Scientist: The binder covers a mostly helical surface of the flagellar basal-body rod protein FlgC from Gammaproteobacteria, rich in leucine, methionine and alanine.

The target sequence is MSLNQIFSIAGSSATAQTIRLNAVASNLANAGSAGSTPEEAYQALKPVFTVFQDNPGPAGPLSNASVQVKVSDIQRITATNEQRQYEPDHPNADEDGYVFYPKVNLVSEMADMMSASRSYQTSIEIMTTAKKMQQRLLTLGQ

The starting 90-residue minibinder is DFKGFDMAGQRERFRELMKDPVVRRIFNKYKRRLRNVIEAVRRGILTDPNEINRRLFFVFRDLKRELKAQGLSIVDVILLFYFIVLEVNS

Structure prediction before any mutation:
Amino acid sequence: MSLNQIFSIAGSSATAQTIRLNAVASNLANAGSAGSTPEEAYQALKPVFTVFQDNPGPAGPLSNASVQVKVSDIQRITATNEQRQYEPDHPNADEDGYVFYPKVNLVSEMADMMSASRSYQTSIEIMTTAKKMQQRLLTLGQ
Amino acid sequence: DFKGFDMAGQRERFRELMKDPVVRRIFNKYKRRLRNVIEAVRRGILTDPNEINRRLFFVFRDLKRELKAQGLSIVDVILLFYFIVLEVNS
Repeated sequence: MSLNQIFSIAGSSATAQTIRLNAVASNLANAGSAGSTPEEAYQALKPVFTVFQDNPGPAGPLSNASVQVKVSDIQRITATNEQRQYEPDHPNADEDGYVFYPKVNLVSEMADMMSASRSYQTSIEIMTTAKKMQQRLLTLGQ
Repeated sequence: DFKGFDMAGQRERFRELMKDPVVRRIFNKYKRRLRNVIEAVRRGILTDPNEINRRLFFVFRDLKRELKAQGLSIVDVILLFYFIVLEVNS
């Protein structure tokens, strides 16, 4: 596995974690955005990650050293009747006095925040190390 | 659509916000409140996942209300909450 492959893998992971963290931020910012129907409540964002290998071949699987992580989709999660609350004075209450809150779970959002932060930092450290090794190799060739 | 969370500039913005002693007081207040919830979970006092989620939601809601009262944007509120979460779990 080359230094350029290491750098590319770490960069794609850092990008994926930034997208993940911004989804968390959006969900937190909109956690109270209730609607008159489940579809009118804020729809929580859930990034979907896909793992790619860079070296396709007819032979059997190679090591996972060339694996990249990318965000392939951002799903919108609609509230359900489980998010229904009786608040007849709420400006968005339906005719029966109910509102529907977004399906946002704070425990899950905090866990994603922690995981994204750790993964992003690790990716940055890997890229920094690979760049330093590349620079050292270039100076030795002079 | 949320687009204001800049991973590269987070520490510098955090440092800037913490220069205001009112913001610093609010930050430390809610860091203690979050830590108390986490500690109750760790000690087995809180075991119901729904109650844990509800208590965490109230910590965030109250933090947001106090910081918005100081004129902070929602982006800054989320940034401060992010650092609270990191410090409680460090």

Colleague: Every structure and binding verdict here is a prediction from a modelled interface, not a measurement.

Scientist: Is this binder improved by glutamine in place of Leu34, in helix 2?

Colleague: It appears not; predicted binding hardly changes. Leucine rests against the target's Met110, which glutamine only grazes. The binder's Phe5 and Leu56 also lose contact with target Leu21 and Val107, respectively, at no evident cost. The starting design remains the running best.

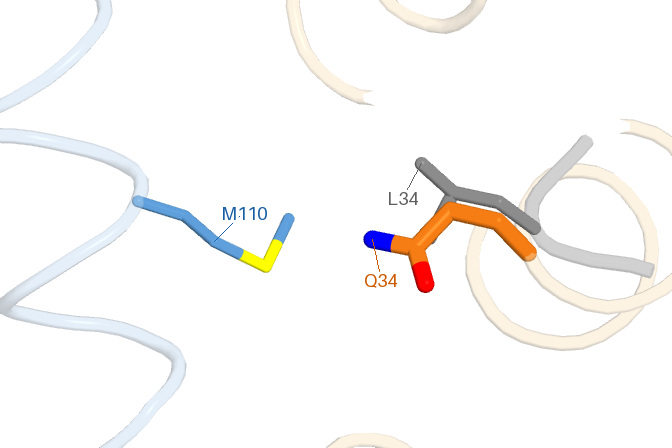
Glutamine (orange) in place of Leu34 (gray), beside the target's Met110 (blue). Each close-up shows one of several predicted models, with close polar atoms joined by dashes; the description keeps to bonds found in a majority of the models.

Scientist: Does glutamate in place of Phe5, in the opening loop, strengthen the binder's hold?

Colleague: No, predicted binding gets far weaker. Phenylalanine lies against the target's Leu21, while the variant has no reliable placement. A charge probably suits that greasy spot poorly.

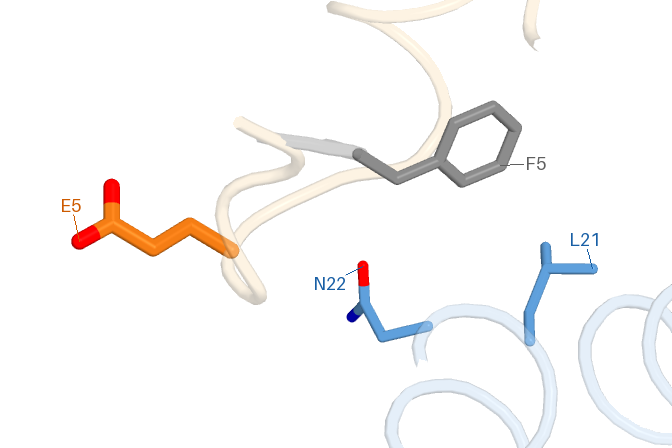
Glutamate in place of Phe5, overlaid on the earlier pose near target Leu21 and Asn22.

Scientist: With tyrosine in place of Phe5, is the binder stronger or weaker than the running best?

Colleague: Weaker, by prediction. Both rings meet the target's Leu21, so the contacts don't explain it. The added hydroxyl may be unwelcome there, and Phe5 stays.

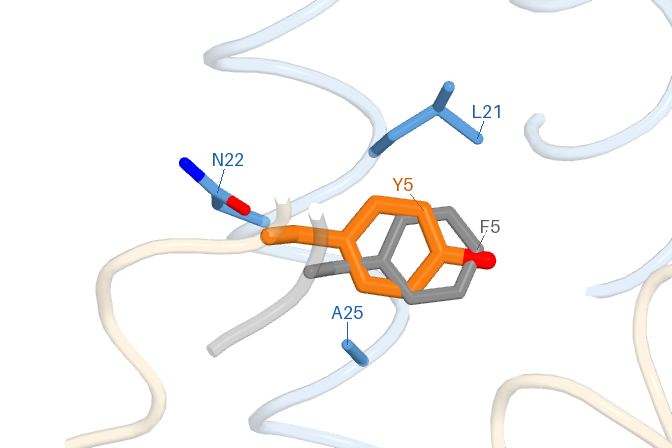
Tyrosine in place of Phe5, with target Leu21, Asn22 and Ala25.

Scientist: Take glutamine in place of Asn53, in helix 3: better, worse or equivalent?

Colleague: Equivalent, as modelled. Both amides touch the target's Asn105 and hydrogen-bond to its Leu106 backbone. The longer glutamine also bonds to the target's Val104 backbone and leans on Leu106, without benefit, so Asn53 stays.

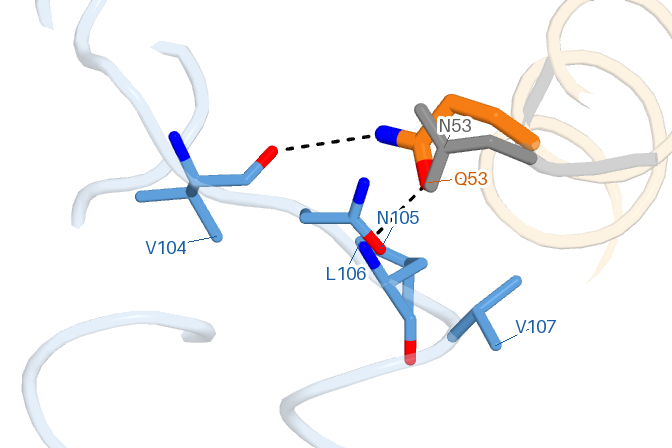
Glutamine in place of Asn53, with target Val104, Asn105, Leu106 and Val107.

Scientist: Is histidine in place of Leu86, in helix 4, an improvement?

Colleague: No, it's a predicted step backward. Leucine sits against the target's Met114; histidine gives that up and merely brushes its Ser117. Losing the nonpolar contact may be the cost.

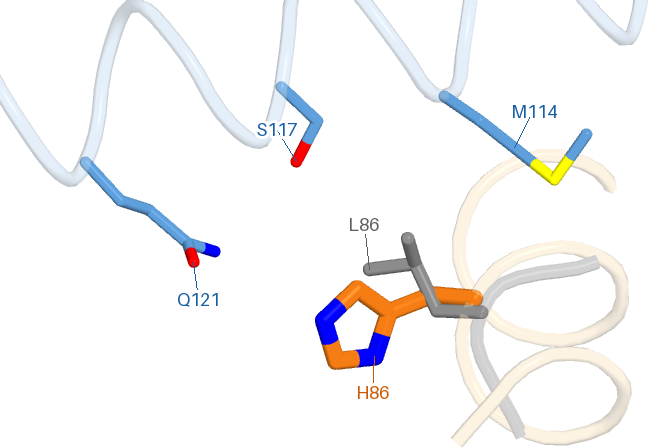
Histidine in place of Leu86, with target Met114, Ser117 and Gln121.

Scientist: Any binding penalty from tyrosine in place of Phe60, in helix 3?

Colleague: None; it's a predicted bonus. The ring still presses on the target's Leu28, and the new hydroxyl hydrogen-bonds to that residue's backbone. The binder's Asp1 also gains a salt bridge to target Arg76. Adding a bond while preserving the packing plausibly helps, and this becomes the running best.

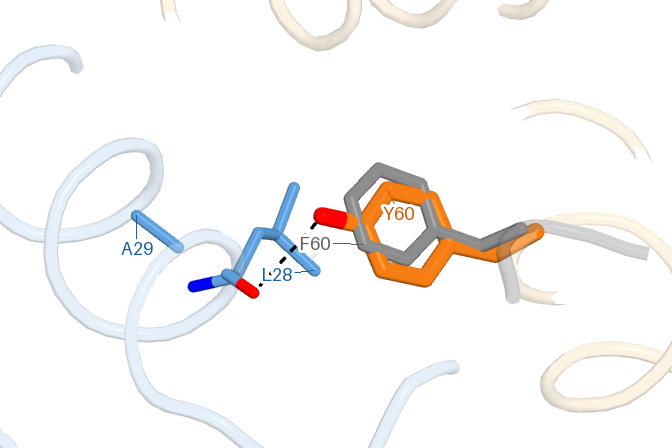
Tyrosine in place of Phe60, with target Leu28 and Ala29.

Scientist: Is that design improved by leucine in place of Asp1, in the opening loop?

Colleague: It appears not; computed binding is similar. The salt bridge gives way to packing against the target's Asn22 and Ile74, and the binder's Phe5 loses a backbone hydrogen bond to Asn22. Gains and losses may cancel, and Asp1 stays.

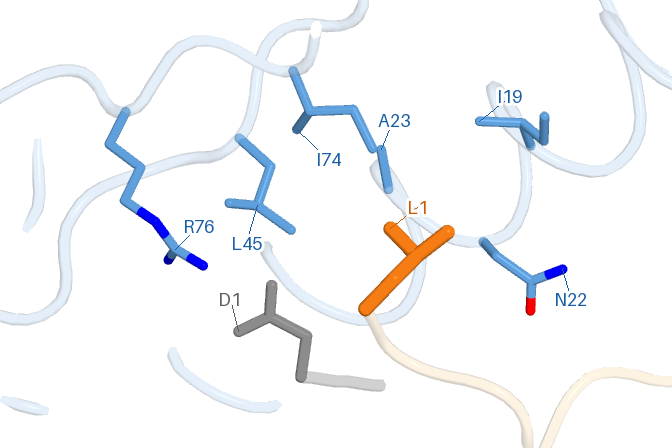
Leucine in place of Asp1, with target residues including Asn22, Ile74 and Arg76.

Scientist: Does phenylalanine in place of Tyr82, in helix 4, tighten the hold?

Colleague: No, binding is expected to weaken. The ring keeps the target's Leu21 and Met113 but loses both its contact and its hydrogen bond with Ser117. The backbone bond from binder Phe5 to target Asn22 goes too. The hydroxyl seems useful where it has a partner.

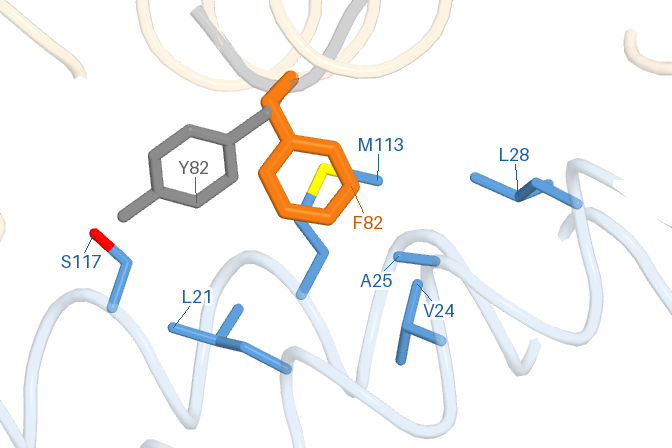
Phenylalanine in place of Tyr82, with target residues including Leu21, Met113 and Ser117.

Scientist: This round puts aspartate in place of Phe81, also in helix 4. Stronger or weaker?

Colleague: Far weaker, in the prediction. Phenylalanine nestles among the target's Leu28, Leu106, Met110 and Met113, whereas no trustworthy arrangement emerges with aspartate. A short, charged side chain presumably cannot fill that hydrophobic site and is costly to bury.

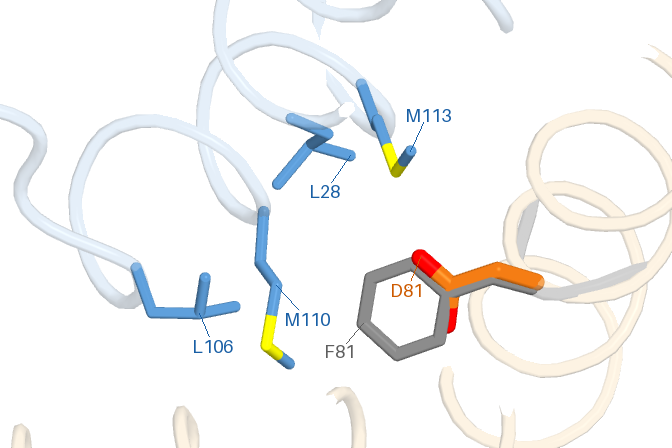
Aspartate in place of Phe81, overlaid on the earlier pose among target Leu28, Leu106, Met110 and Met113.

Scientist: How does leucine in place of Gln10, in helix 1, fare: better, worse or equivalent?

Colleague: Better, as computed, so it joins Tyr60 in the running best. Either side chain only skims the target's Leu21, which leaves the gain unexplained.

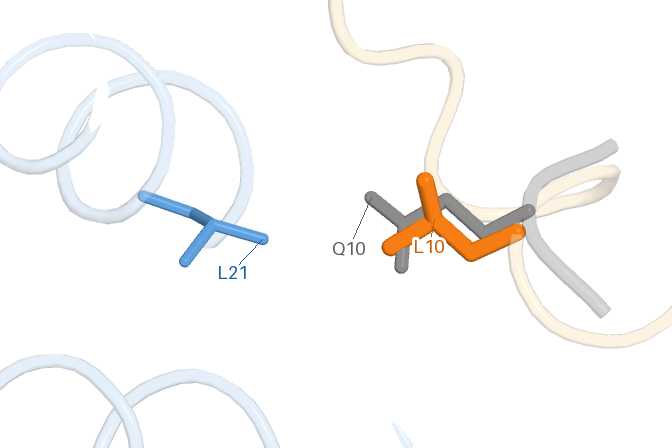
Leucine in place of Gln10, near target Leu21.

Scientist: Is tyrosine in place of Phe57, in helix 3, an improvement over the running best?

Colleague: No, it's predicted to be on par. Phenylalanine touches the target's Ala31 and Leu106, and tyrosine keeps only Leu106. An aromatic ring there may be enough. Phe57 stays.

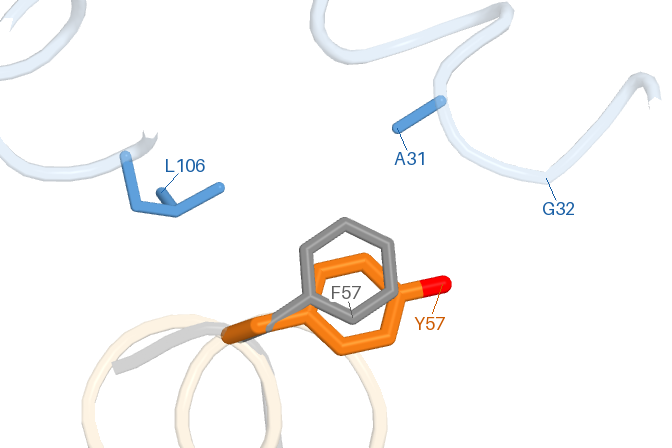
Tyrosine in place of Phe57, with target Ala31, Gly32 and Leu106.

Scientist: Any penalty from alanine in place of the binder's Ile74, in helix 4?

Colleague: Yes, a large predicted penalty. Isoleucine covers the target's Ala29, while alanine makes no lasting contact. Its lone methyl group probably cannot reach so small a partner.

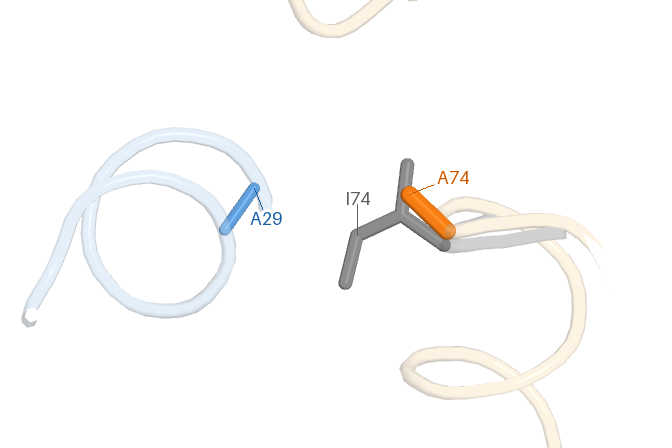
Alanine in place of binder Ile74, near target Ala29.

Scientist: Is the binder improved by glutamate in place of Asn28, in helix 2?

Colleague: It appears not; modelled binding holds level. Neither residue consistently touches the target, which may explain why the charge is tolerated. The binder's Phe2 picks up target Ala29, but the swap isn't kept.

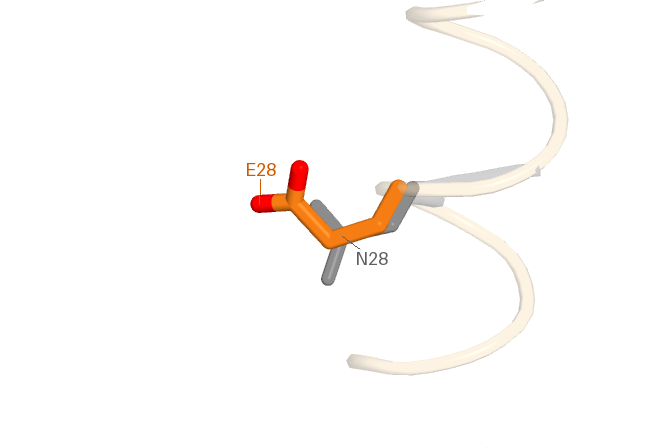
Glutamate in place of Asn28, with no target residue near enough to draw.

Scientist: Does serine in place of Leu10 strengthen the hold?

Colleague: No, predicted binding stays roughly where it is. Serine loses even the faint touch on the target's Leu21, so leucine's advantage over glutamine is unlikely to come from that contact. Leu10 stays.

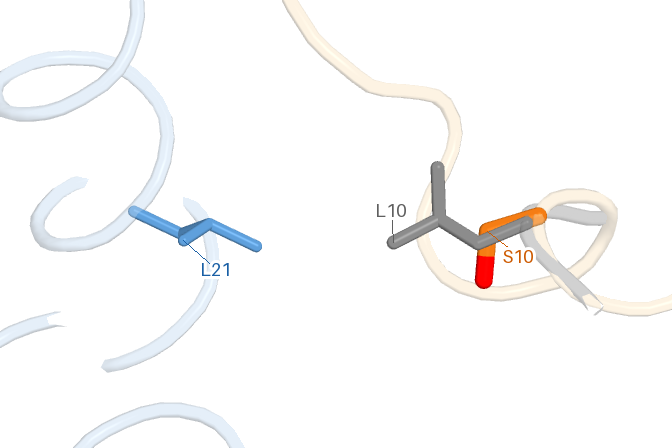
Serine in place of Leu10, near target Leu21.

Scientist: Which describes tyrosine in place of the binder's Ile74: stronger or weaker?

Colleague: Much weaker, by prediction. Isoleucine fits against the target's Ala29, but this variant cannot be placed with confidence. With alanine also faring badly, the site seems selective for size and shape, and tyrosine may be too bulky.

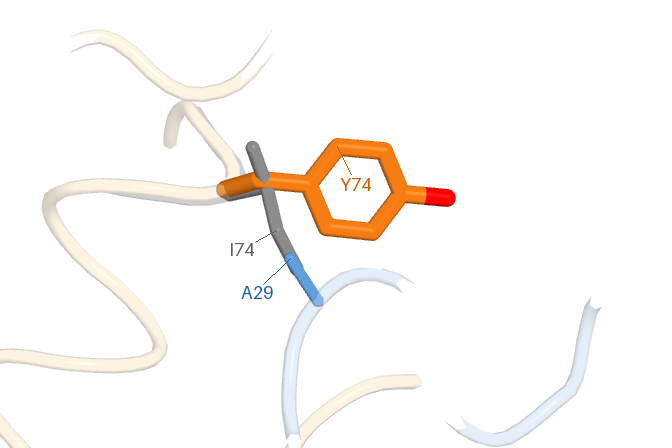
Tyrosine in place of binder Ile74, overlaid on the earlier pose near target Ala29.

Scientist: And asparagine in place of Phe57: better, worse or equivalent?

Colleague: Worse, as modelled. Asparagine keeps the target's Leu106 but loses Ala31, and binder Asn53 no longer rests on target Asn105. Tyrosine drops Ala31 harmlessly, so the missing ring or the disturbed neighbor is the likelier cause.

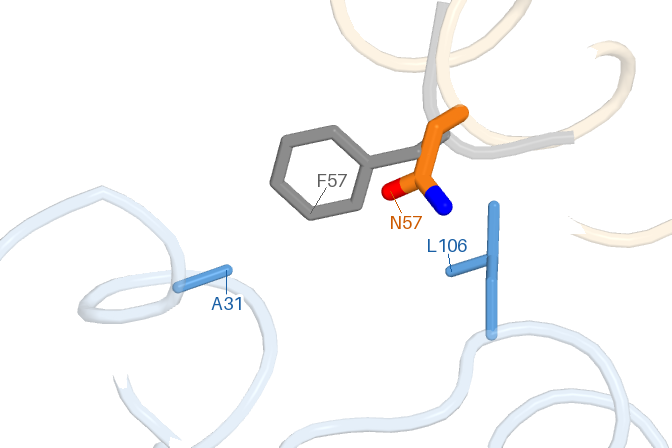
Asparagine in place of Phe57, with target Ala31 and Leu106.

Scientist: Which design comes out best overall?

Colleague: The one with tyrosine in place of Phe60 and leucine in place of Gln10. It is predicted to bind far better than the start, with a confidently modelled interface.

Its sequence is DFKGFDMAGLRERFRELMKDPVVRRIFNKYKRRLRNVIEAVRRGILTDPNEINRRLFFVYRDLKRELKAQGLSIVDVILLFYFIVLEVNS

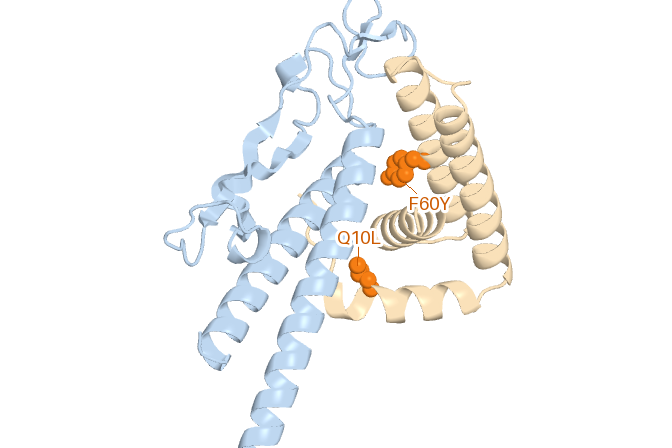
The whole final complex, with the target pale blue, the binder pale orange and the changed side chains, Leu10 and Tyr60, as orange spheres.

Scientist: So what does this target want from a binder?

Colleague: The predictions favor well-fitted hydrophobic side chains: the binder's Phe81 among the target's leucines and methionines, Ile74 against target Ala29, Phe5 on target Leu21, and an aromatic ring at binder position 57. Leucine is also preferred to histidine at 86. The binder's Phe2, Met7, Leu56, Ile78 and Val85 extend that surface, though no swap tests them.

They favor hydroxyls that find a partner, as the binder's Tyr60 does with the target's Leu28 backbone and Tyr82 with its Ser117. Binder positions 1, 28, 34 and 53 tolerate the alternatives tried, and position 10 takes leucine or serine about equally. They disfavor a negative charge at 5 or 81, tyrosine at 5, a small polar residue at 57, removing the hydroxyl at 82, and a side chain much smaller or bulkier than isoleucine at 74.